# Side-chain swaps in a nanobody against a bacterial Hpt domain

The target was a bacterial protein containing an Hpt (histidine phosphotransfer) domain, and its sequence here may cover just one domain of the protein.

Target sequence: MDFSVPAQRLGLEIEEYIDLIELFLETSETDISGMEKAAVVSDYAALAERSHSLKGSSGNLGLNEIYEKAKQIEANARNNSLEGLDNLLLHIKQQVVAITDSVKAQA

The binder was a nanobody of 119 residues, which began as: QVKLQESGGGLVQPGESLTLSCAVSVRGFEDYQMGWYRQAPGKQREMVASIYKESPMKYLDSVKGRFTVSRDNTKNTVKLQMNSLKPEDTAIYYCNALRVDADGIGKYWGQGTQVTVSS

Structure prediction before any mutation:
């Protein structure tokens, strides 16, 4: 994954962008865990809250695939629906792993 | 507005210890990643340690086992305990606060505090 393009679009040096990505990886684990817990008990408000957080942080970092999946989860949660949640979360987790591997390869 | 003020720097002998402190004036301090960076004369700034929530995230390899980062979210402070100091640790040390969430991106720096380890 090439971090230089999104860093440039945000007006950040690549090292600054990578610092933000590392923070995002930490916060995304919390958001994903929170979404999973909310889904078990059908807590749609908590699901919407956690997906909104992930949507916002990923969107602000230009992580478009995570952003779009989180946006869909949020929209479904606001309609009291868990439709597609397992697949959407799987794709988000796969992207988080890919980003994690990219950060490690640049260390 | 976010304000960071470092303190605790000084002149010490090799093998001695110092504790750096950073007072952070911000709402929602607990949501920021806090970090310490340093810059020696003629060198690029480098990250020394970072901490998010109650967990250290990173340490520079050359300081692992000697430096410990911690935070007190009730006092809005971050500390860097520096043990077994070496002349190579001589630098200006900067406190840094980082946030990314639905509201946006924030990155803030203090003015720095000088640490000098005599040779």
């Amino acid at each position: 994954m090439d971090f230089s393009v999104p860093a440039q679009r945000l007006g950040l040096e690549i090292e600054e962008y990578i610092d933000l990505i590392e923070l995002f990886l930490e916060t995304s684990e919390t958001d994903i865990s929170g979404m999973e817990k909310a889904a078990v008990v059908s807590d749609y408000a908590a699901l919407a809250e956690r997906s909104h957080s992930l949507k916002g942080s990923s969107g602000n970092l230009g992580l478009n695939e995570i952003y779009e999946k989180a946006k869909q989860i949020e929209a479904n949660a606001r309609n009291n629906s868990l439709e597609g949640l397992d697949n959407l979360l799987l794709h988000i987790k796969q992207q988080v792993v890919a980003i994690t591997d990219s950060v490690k390869a640049q260390a | 507005q976010v304000k960071l003020q470092e303190s605790g720097g000084g002149l010490v002998q090799p093998g001695e210890s110092l504790t750096l402190s950073c007072a952070v004036s911000v709402r929602g301090f607990e949501d920021y990643q806090m970090g310490w960076y340093r810059q020696a004369p003629g060198k690029q700034r480098e990250m020394v340690a970072s901490i998010y929530k109650e967990s250290p995230m990173k340490y520079l390899d050359s300081v692992k086992g000697r430096f410990t980062v911690s935070r007190d979210n009730t006092k809005n402070t971050v500390k860097l305990q520096m043990n077994s100091l070496k002349p190579e640790d001589t630098a200006i040390y900067y406190c840094n606060a980082l946030r990314v969430d639905a509201d946006g991106i924030g990155k803030y720096w203090g003015q720095g505090t000088q640490v000098t380890v005599s040779s």

The target site was mostly helical. It combined acidic residues (E15, E16, D19, E22, E26), leucines (L10, L20, L23, L61 and, in a loop, L12) and small or polar residues (T27, H52, G56, S57, N60). Numbering runs sequentially along each chain and follows no antibody scheme.

In the starting nanobody, Q33 in CDR1, the first binding loop, lay against target L23, and framework Y37 hydrogen-bonded to target D19. In CDR2, Y52 covered target L23, E26 and T27, while M57 and K58 met target E22. CDR3 ran along target E16, D19, L20 and L23 and reached S57, N60 and L61.

Each design was made from the best one so far, called the current lead. All structures and binding outcomes described here were computed, and none was measured.

## Design 1: V100P and A102E

Swapping V100P and A102E together in CDR3 was predicted to weaken binding greatly. V100 had nestled among target L20, L23, S57 and L61, while A102 only grazed target H52, G56, S57 and N60. The variant could not be placed reliably on the target. Proline may have distorted the loop, or glutamate may have been too large for its spot.

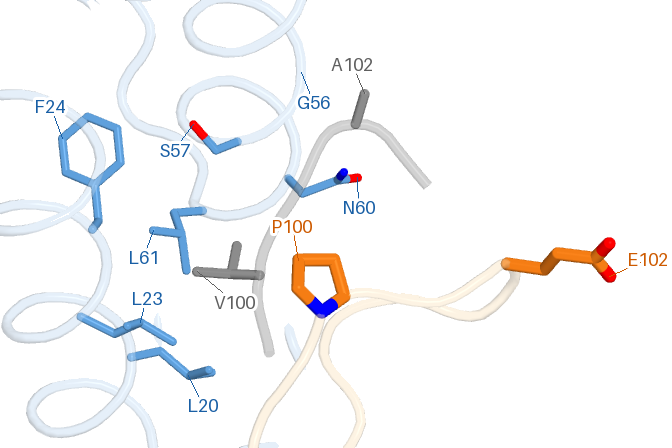
V100P and A102E laid onto the earlier pose, with old side chains in gray, new ones in orange and target residues, including L20, L23, S57 and N60, in blue. Each close-up shows one of several predicted models, with close polar atoms joined by dashes; the description keeps to bonds found in a majority of the models.

## Design 2: L98I

The CDR3 swap L98I was predicted to be tolerated, ranking about level with the current lead. Isoleucine kept leucine's contacts with target D19 and L20 and added L23, but binder K58 stopped packing against target E22. The two similar hydrophobic side chains seemed interchangeable here, and the starting design remained the lead.

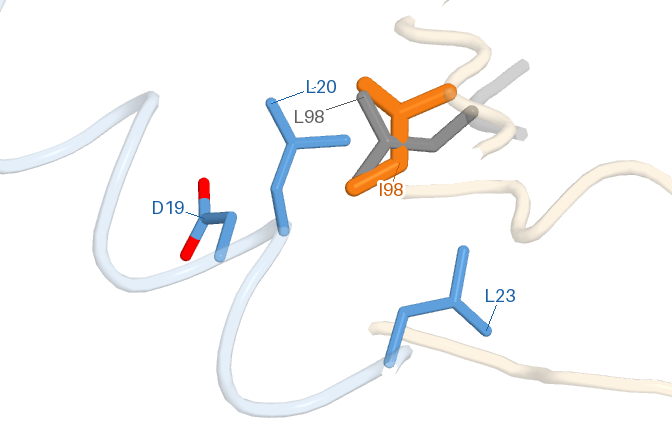
L98I beside target D19, L20 and L23.

## Design 3: M57F and D103A

With M57F in CDR2 and D103A in CDR3, the design came out ahead in the prediction. Methionine had rested on target E22, whereas phenylalanine spanned both E22 and E26. Glutamate has a nonpolar stem below its charged tip, which a flat ring can cover. Binder position 103 only brushed target N60 before and after. The contacts pointed to F57, though this design alone could not separate the swaps. Both were carried forward.

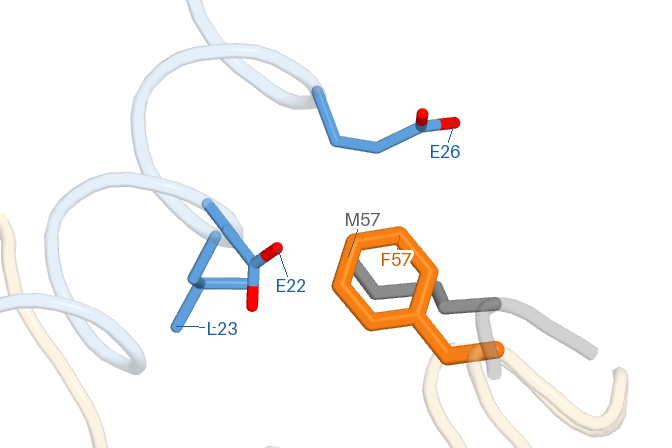
M57F beside target E22, L23 and E26.

## Design 4: Y52I and K58E

The CDR2 pair Y52I and K58E ranked worse than the current lead. Isoleucine kept tyrosine's contacts with target L23 and E26, lost T27 and picked up D19 and E22. K58 had formed a salt bridge with target E22, and its replacement put a negative charge near target D19, where repulsion was plausible.

Other contacts rearranged too. Binder Y37 and L98 let go of target D19, binder Q33 moved from target L23 to D19, and binder M47 met target E15. Either swap could have contributed to the loss.

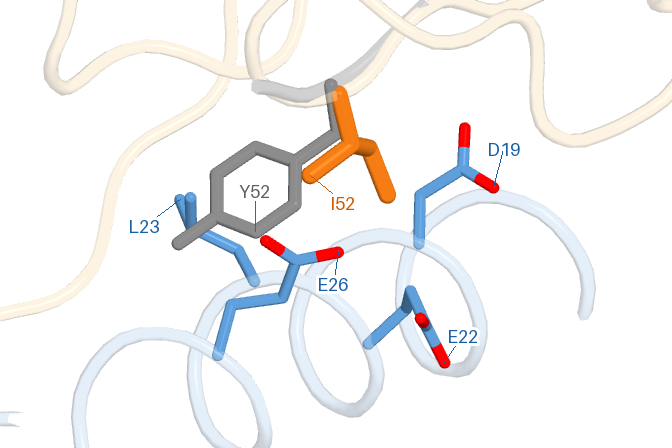
Y52I near target D19, E22, L23 and E26, with the old binder laid onto the new pose.

## Design 5: R99Y

R99Y in CDR3 was predicted to be highly damaging. Arginine and tyrosine alike made only glancing contact with target L20 and L23, so the contacts did not explain the result. The arginine may have supported the loop's shape or offered a useful positive charge near an acidic surface.

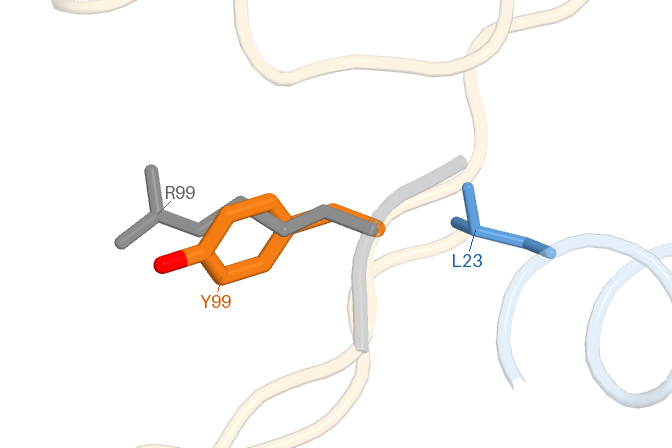
R99Y beside target L23.

## Design 6: F57L and K58L

Placing two leucines in CDR2, F57L and K58L, gave a design that ranked far worse. In the lead, F57 covered target E22 and E26, and K58 paired with the charge of E22. No dependable pose emerged for the variant. Leucines offer neither a ring nor a charge, and either loss could have mattered.

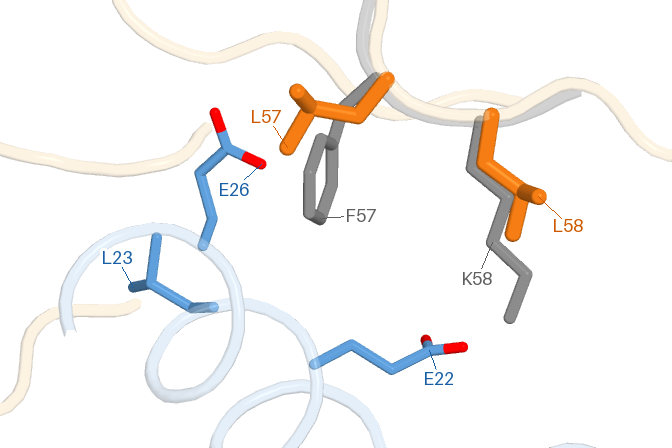
F57L and K58L laid onto the earlier pose, near target E22, L23 and E26.

## Design 7: F57R and K58V

At the same positions, F57R and K58V came out far behind in the prediction. The swaps removed the ring and the lysine that had shared target E22, and the new pose was too uncertain to read. A positive charge at binder position 57 apparently could not stand in for that arrangement.

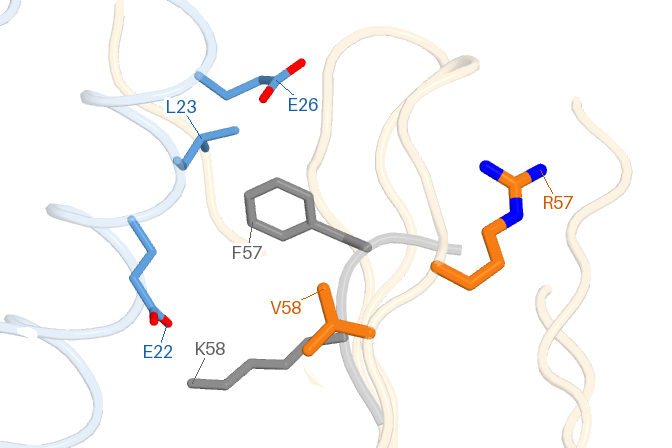
F57R and K58V laid onto the earlier pose, near target E22, L23 and E26.

## Design 8: F57K

The design carrying F57K alone was predicted to bind worse. Where the ring had lain against target E22 and E26, lysine merely skimmed D19, E22, L23 and E26. Binder K58 gained a salt bridge with target D19, but binder Y52 lost target T27. Even among acidic neighbours, this position seemed to benefit more from packing than from charge.

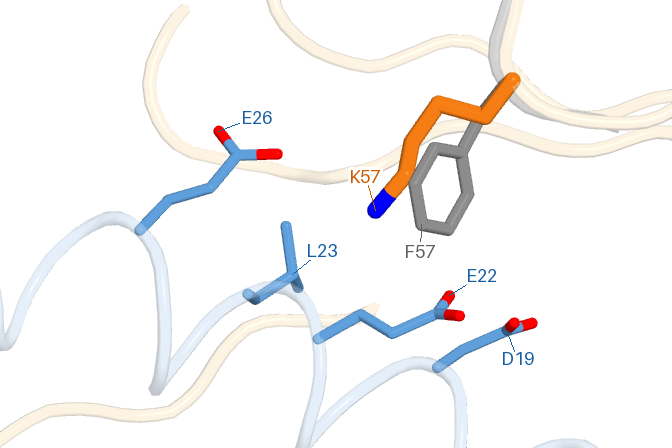
F57K near target D19, E22, L23 and E26, with the old binder laid onto the new pose.

## Design 9: G104P

The CDR3 swap G104P was predicted to weaken binding sharply. Glycine had scarcely touched target N60, and the proline variant had no trustworthy placement, so lost contacts offered little explanation. Glycine allows backbone angles that proline forbids, and the loop may have needed them.

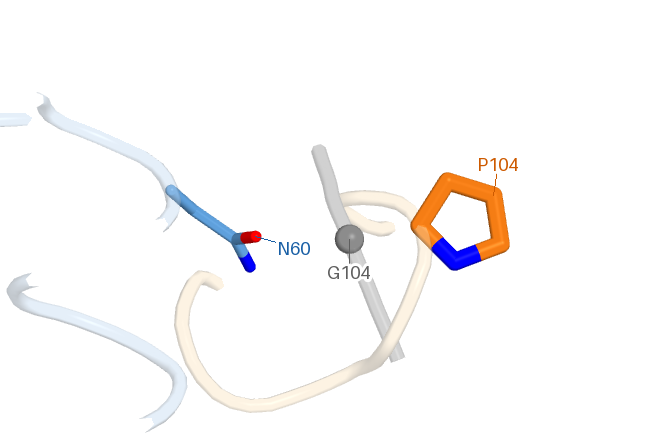
G104P beside target N60.

## Design 10: F57M

F57M, which restored the original methionine while keeping A103, ranked worse. Methionine rested on target E26 but lacked the ring's contact with E22, and binder K107 lost a contact with target L12. This reversal isolated position 57 and supported the idea that phenylalanine had contributed to the gain in design 3.

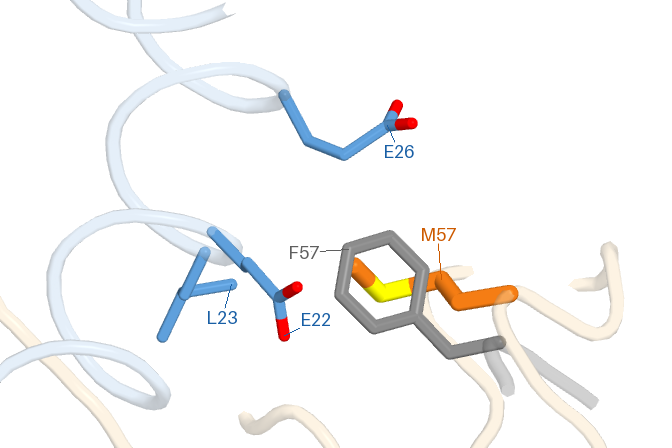
F57M beside target E22, L23 and E26.

## Design 11: K58R and G104Y

Combining K58R in CDR2 with G104Y in CDR3 was predicted to be severely damaging. K58 had bridged to target E22 and G104 had sat at the edge of target N60, but the variant gave no reliable pose for comparison. Arginine preserves the charge, which made the bulky replacement of glycine a natural suspect, although K58R was never tested alone.

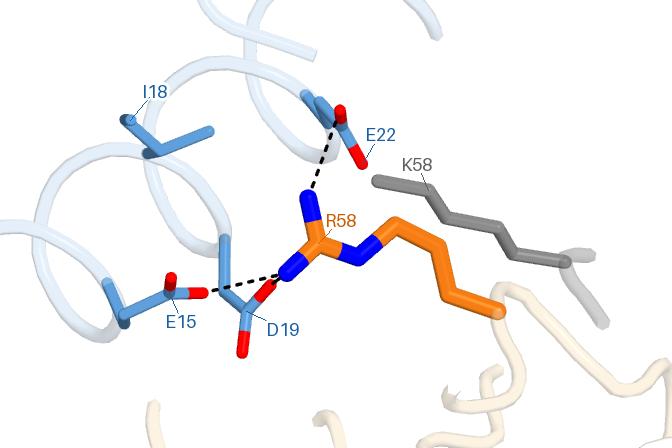
K58R beside target E15, I18, D19 and E22.

## Design 12: Y52M and V100Y

Y52M in CDR2 with V100Y in CDR3 ranked far worse than the current lead. Y52 had covered target L23, E26 and T27, and V100 had fitted against target L20, S57 and L61. The variant's position on the target was unresolved. Tyrosine may have overfilled the valine's space, or methionine may have been a poor substitute for the ring.

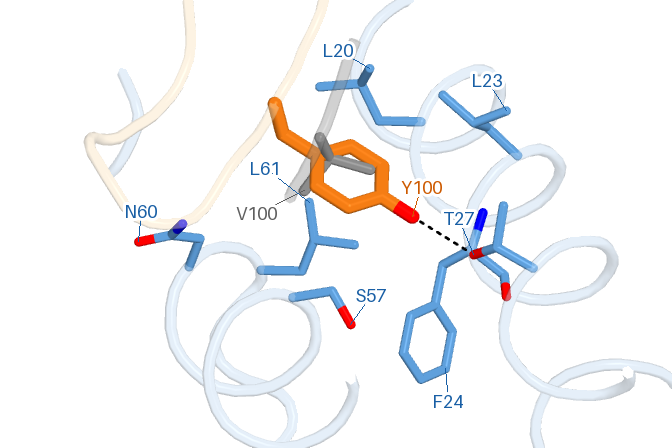
V100Y among target L20, L23, F24, T27, S57, N60 and L61.

## Design 13: K107I

K107I in CDR3 was predicted to strengthen binding. Lysine had lain against target L12 and E16 and formed a salt bridge with E16. Isoleucine gave up the bridge, kept both packing contacts and reached target L20 as well. Exposed salt bridges often yield little because water competes for both charges, so covering more of the leucine surface was plausibly the better trade. This design became the current lead.

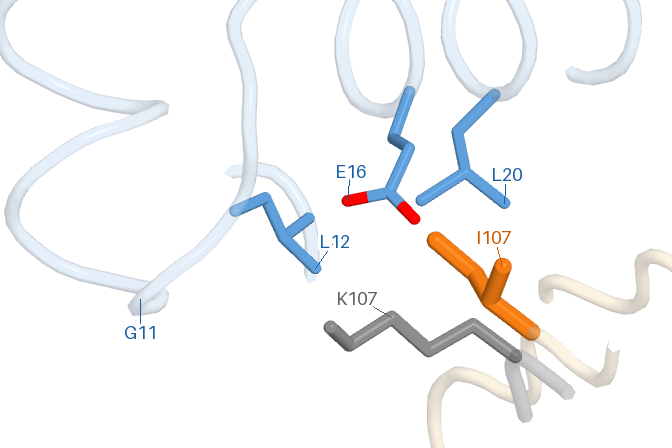
K107I beside target G11, L12, E16 and L20.

## Design 14: Q33V and Y52H

The design with Q33V in CDR1 and Y52H in CDR2 was predicted to bind far worse. Valine kept glutamine's contact with target L23 and added D19. The new histidine touched target E22 and L23 and hydrogen-bonded to E22, but lacked tyrosine's reach to E26 and T27.

Elsewhere, binder S50 and K58 gained polar bonds to target D19, and binder L98 met target E16. However, binder Y37, F57 and V100 lost their respective contacts with target D19, E26 and L23. The new bonds apparently did not repay the disturbed fit.

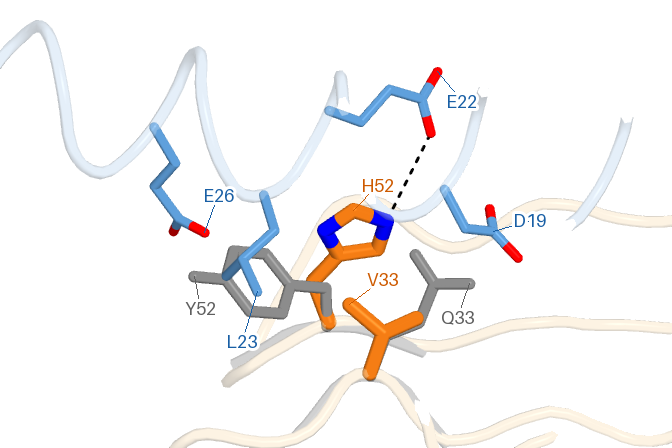
Y52H and Q33V near target D19, E22, L23 and E26, with the old binder laid onto the new pose.

## Design 15: Q33K and L98I

Pairing Q33K in CDR1 with L98I in CDR3 was predicted to be advantageous. Like glutamine, lysine lay along target L23, but its tip also formed a salt bridge with target D19. Isoleucine again added target L23 to its contacts with D19 and L20, while binder I105 lost target L10.

L98I had been neutral in design 2, which hinted that the new charge pair mattered. The background had since changed, though, so the credit could not be firmly assigned. Both swaps entered the lead.

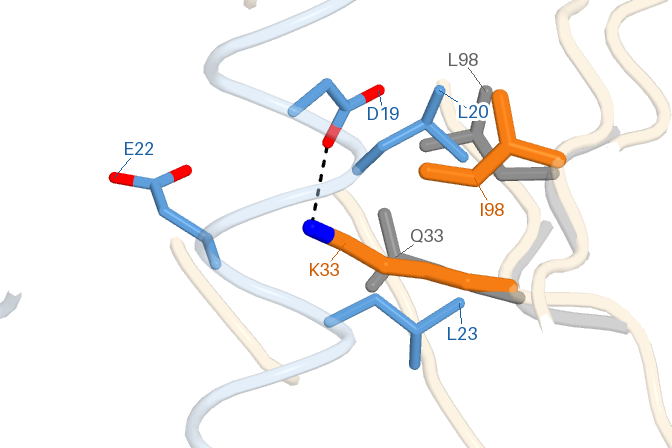
L98I and Q33K beside target D19, L20, E22 and L23.

## Design 16: D101L and I105M

The CDR3 swaps D101L and I105M came out far behind in the prediction. D101 had made a backbone hydrogen bond with target N60, whereas leucine lay against target L23 and F24. At binder position 105, methionine kept target N60 but exchanged L20 for L10.

The whole pose shifted. Binder Y37, F57 and K58 found new partners, but binder K33 and Y37 lost their bonds to target D19, and binder R45 lost its salt bridge with target E15. The new hydrophobic contacts may have pulled the nanobody out of register.

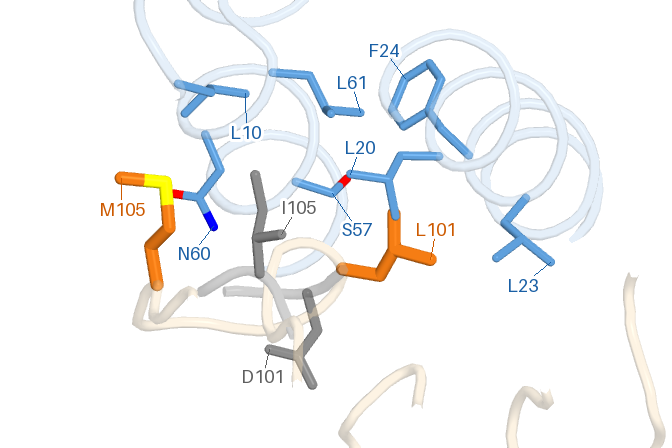
D101L and I105M among target L10, L20, L23, F24 and N60.

## The final design

Design 15 was the best overall. It carried Q33K, M57F, L98I, D103A and K107I, ranked far better than the start and had a confidently predicted interface.

Final sequence: QVKLQESGGGLVQPGESLTLSCAVSVRGFEDYKMGWYRQAPGKQREMVASIYKESPFKYLDSVKGRFTVSRDNTKNTVKLQMNSLKPEDTAIYYCNAIRVDAAGIGIYWGQGTQVTVSS

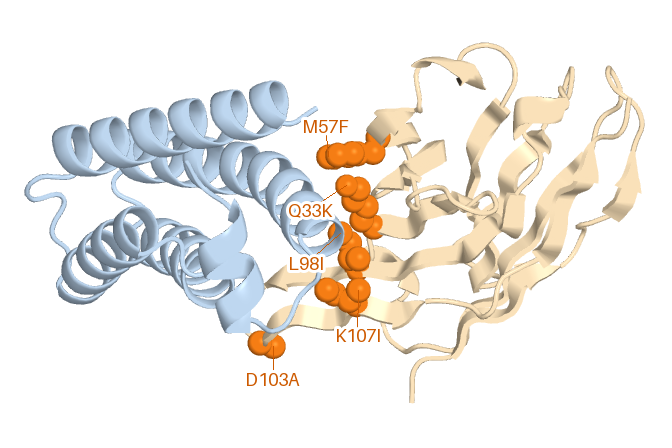
The whole final complex, with the target in pale blue, the binder in pale orange and side chains that differ from the start as orange spheres.

## What this target wants from a binder

The predictions favored well-placed partners for the target's acidic residues. Binder K33, R45 and K58 formed salt bridges with target D19, E15 and E22, respectively, and binder Y37 and W109 hydrogen-bonded to target D19 and E16. Positive charge was not preferred everywhere: phenylalanine outranked lysine at binder position 57, as isoleucine did at 107.

For packing, they favored the rings of binder Y52 and F57 over the target stretch from E22 to T27. The target's leucines, centred on L20, were met by the branched hydrophobic side chains of binder I98, V100, I105 and I107. Binder D101 and A102 held target N60 through backbone hydrogen bonds.

The predictions argued against proline in CDR3 and against trading binder R99 for tyrosine. Every design that replaced binder Y52, K58, V100, D101, G104 or I105 also fell behind, although most of that evidence came from paired swaps. Above all, new contacts were disfavored when they came with a broad disruption of the existing interface.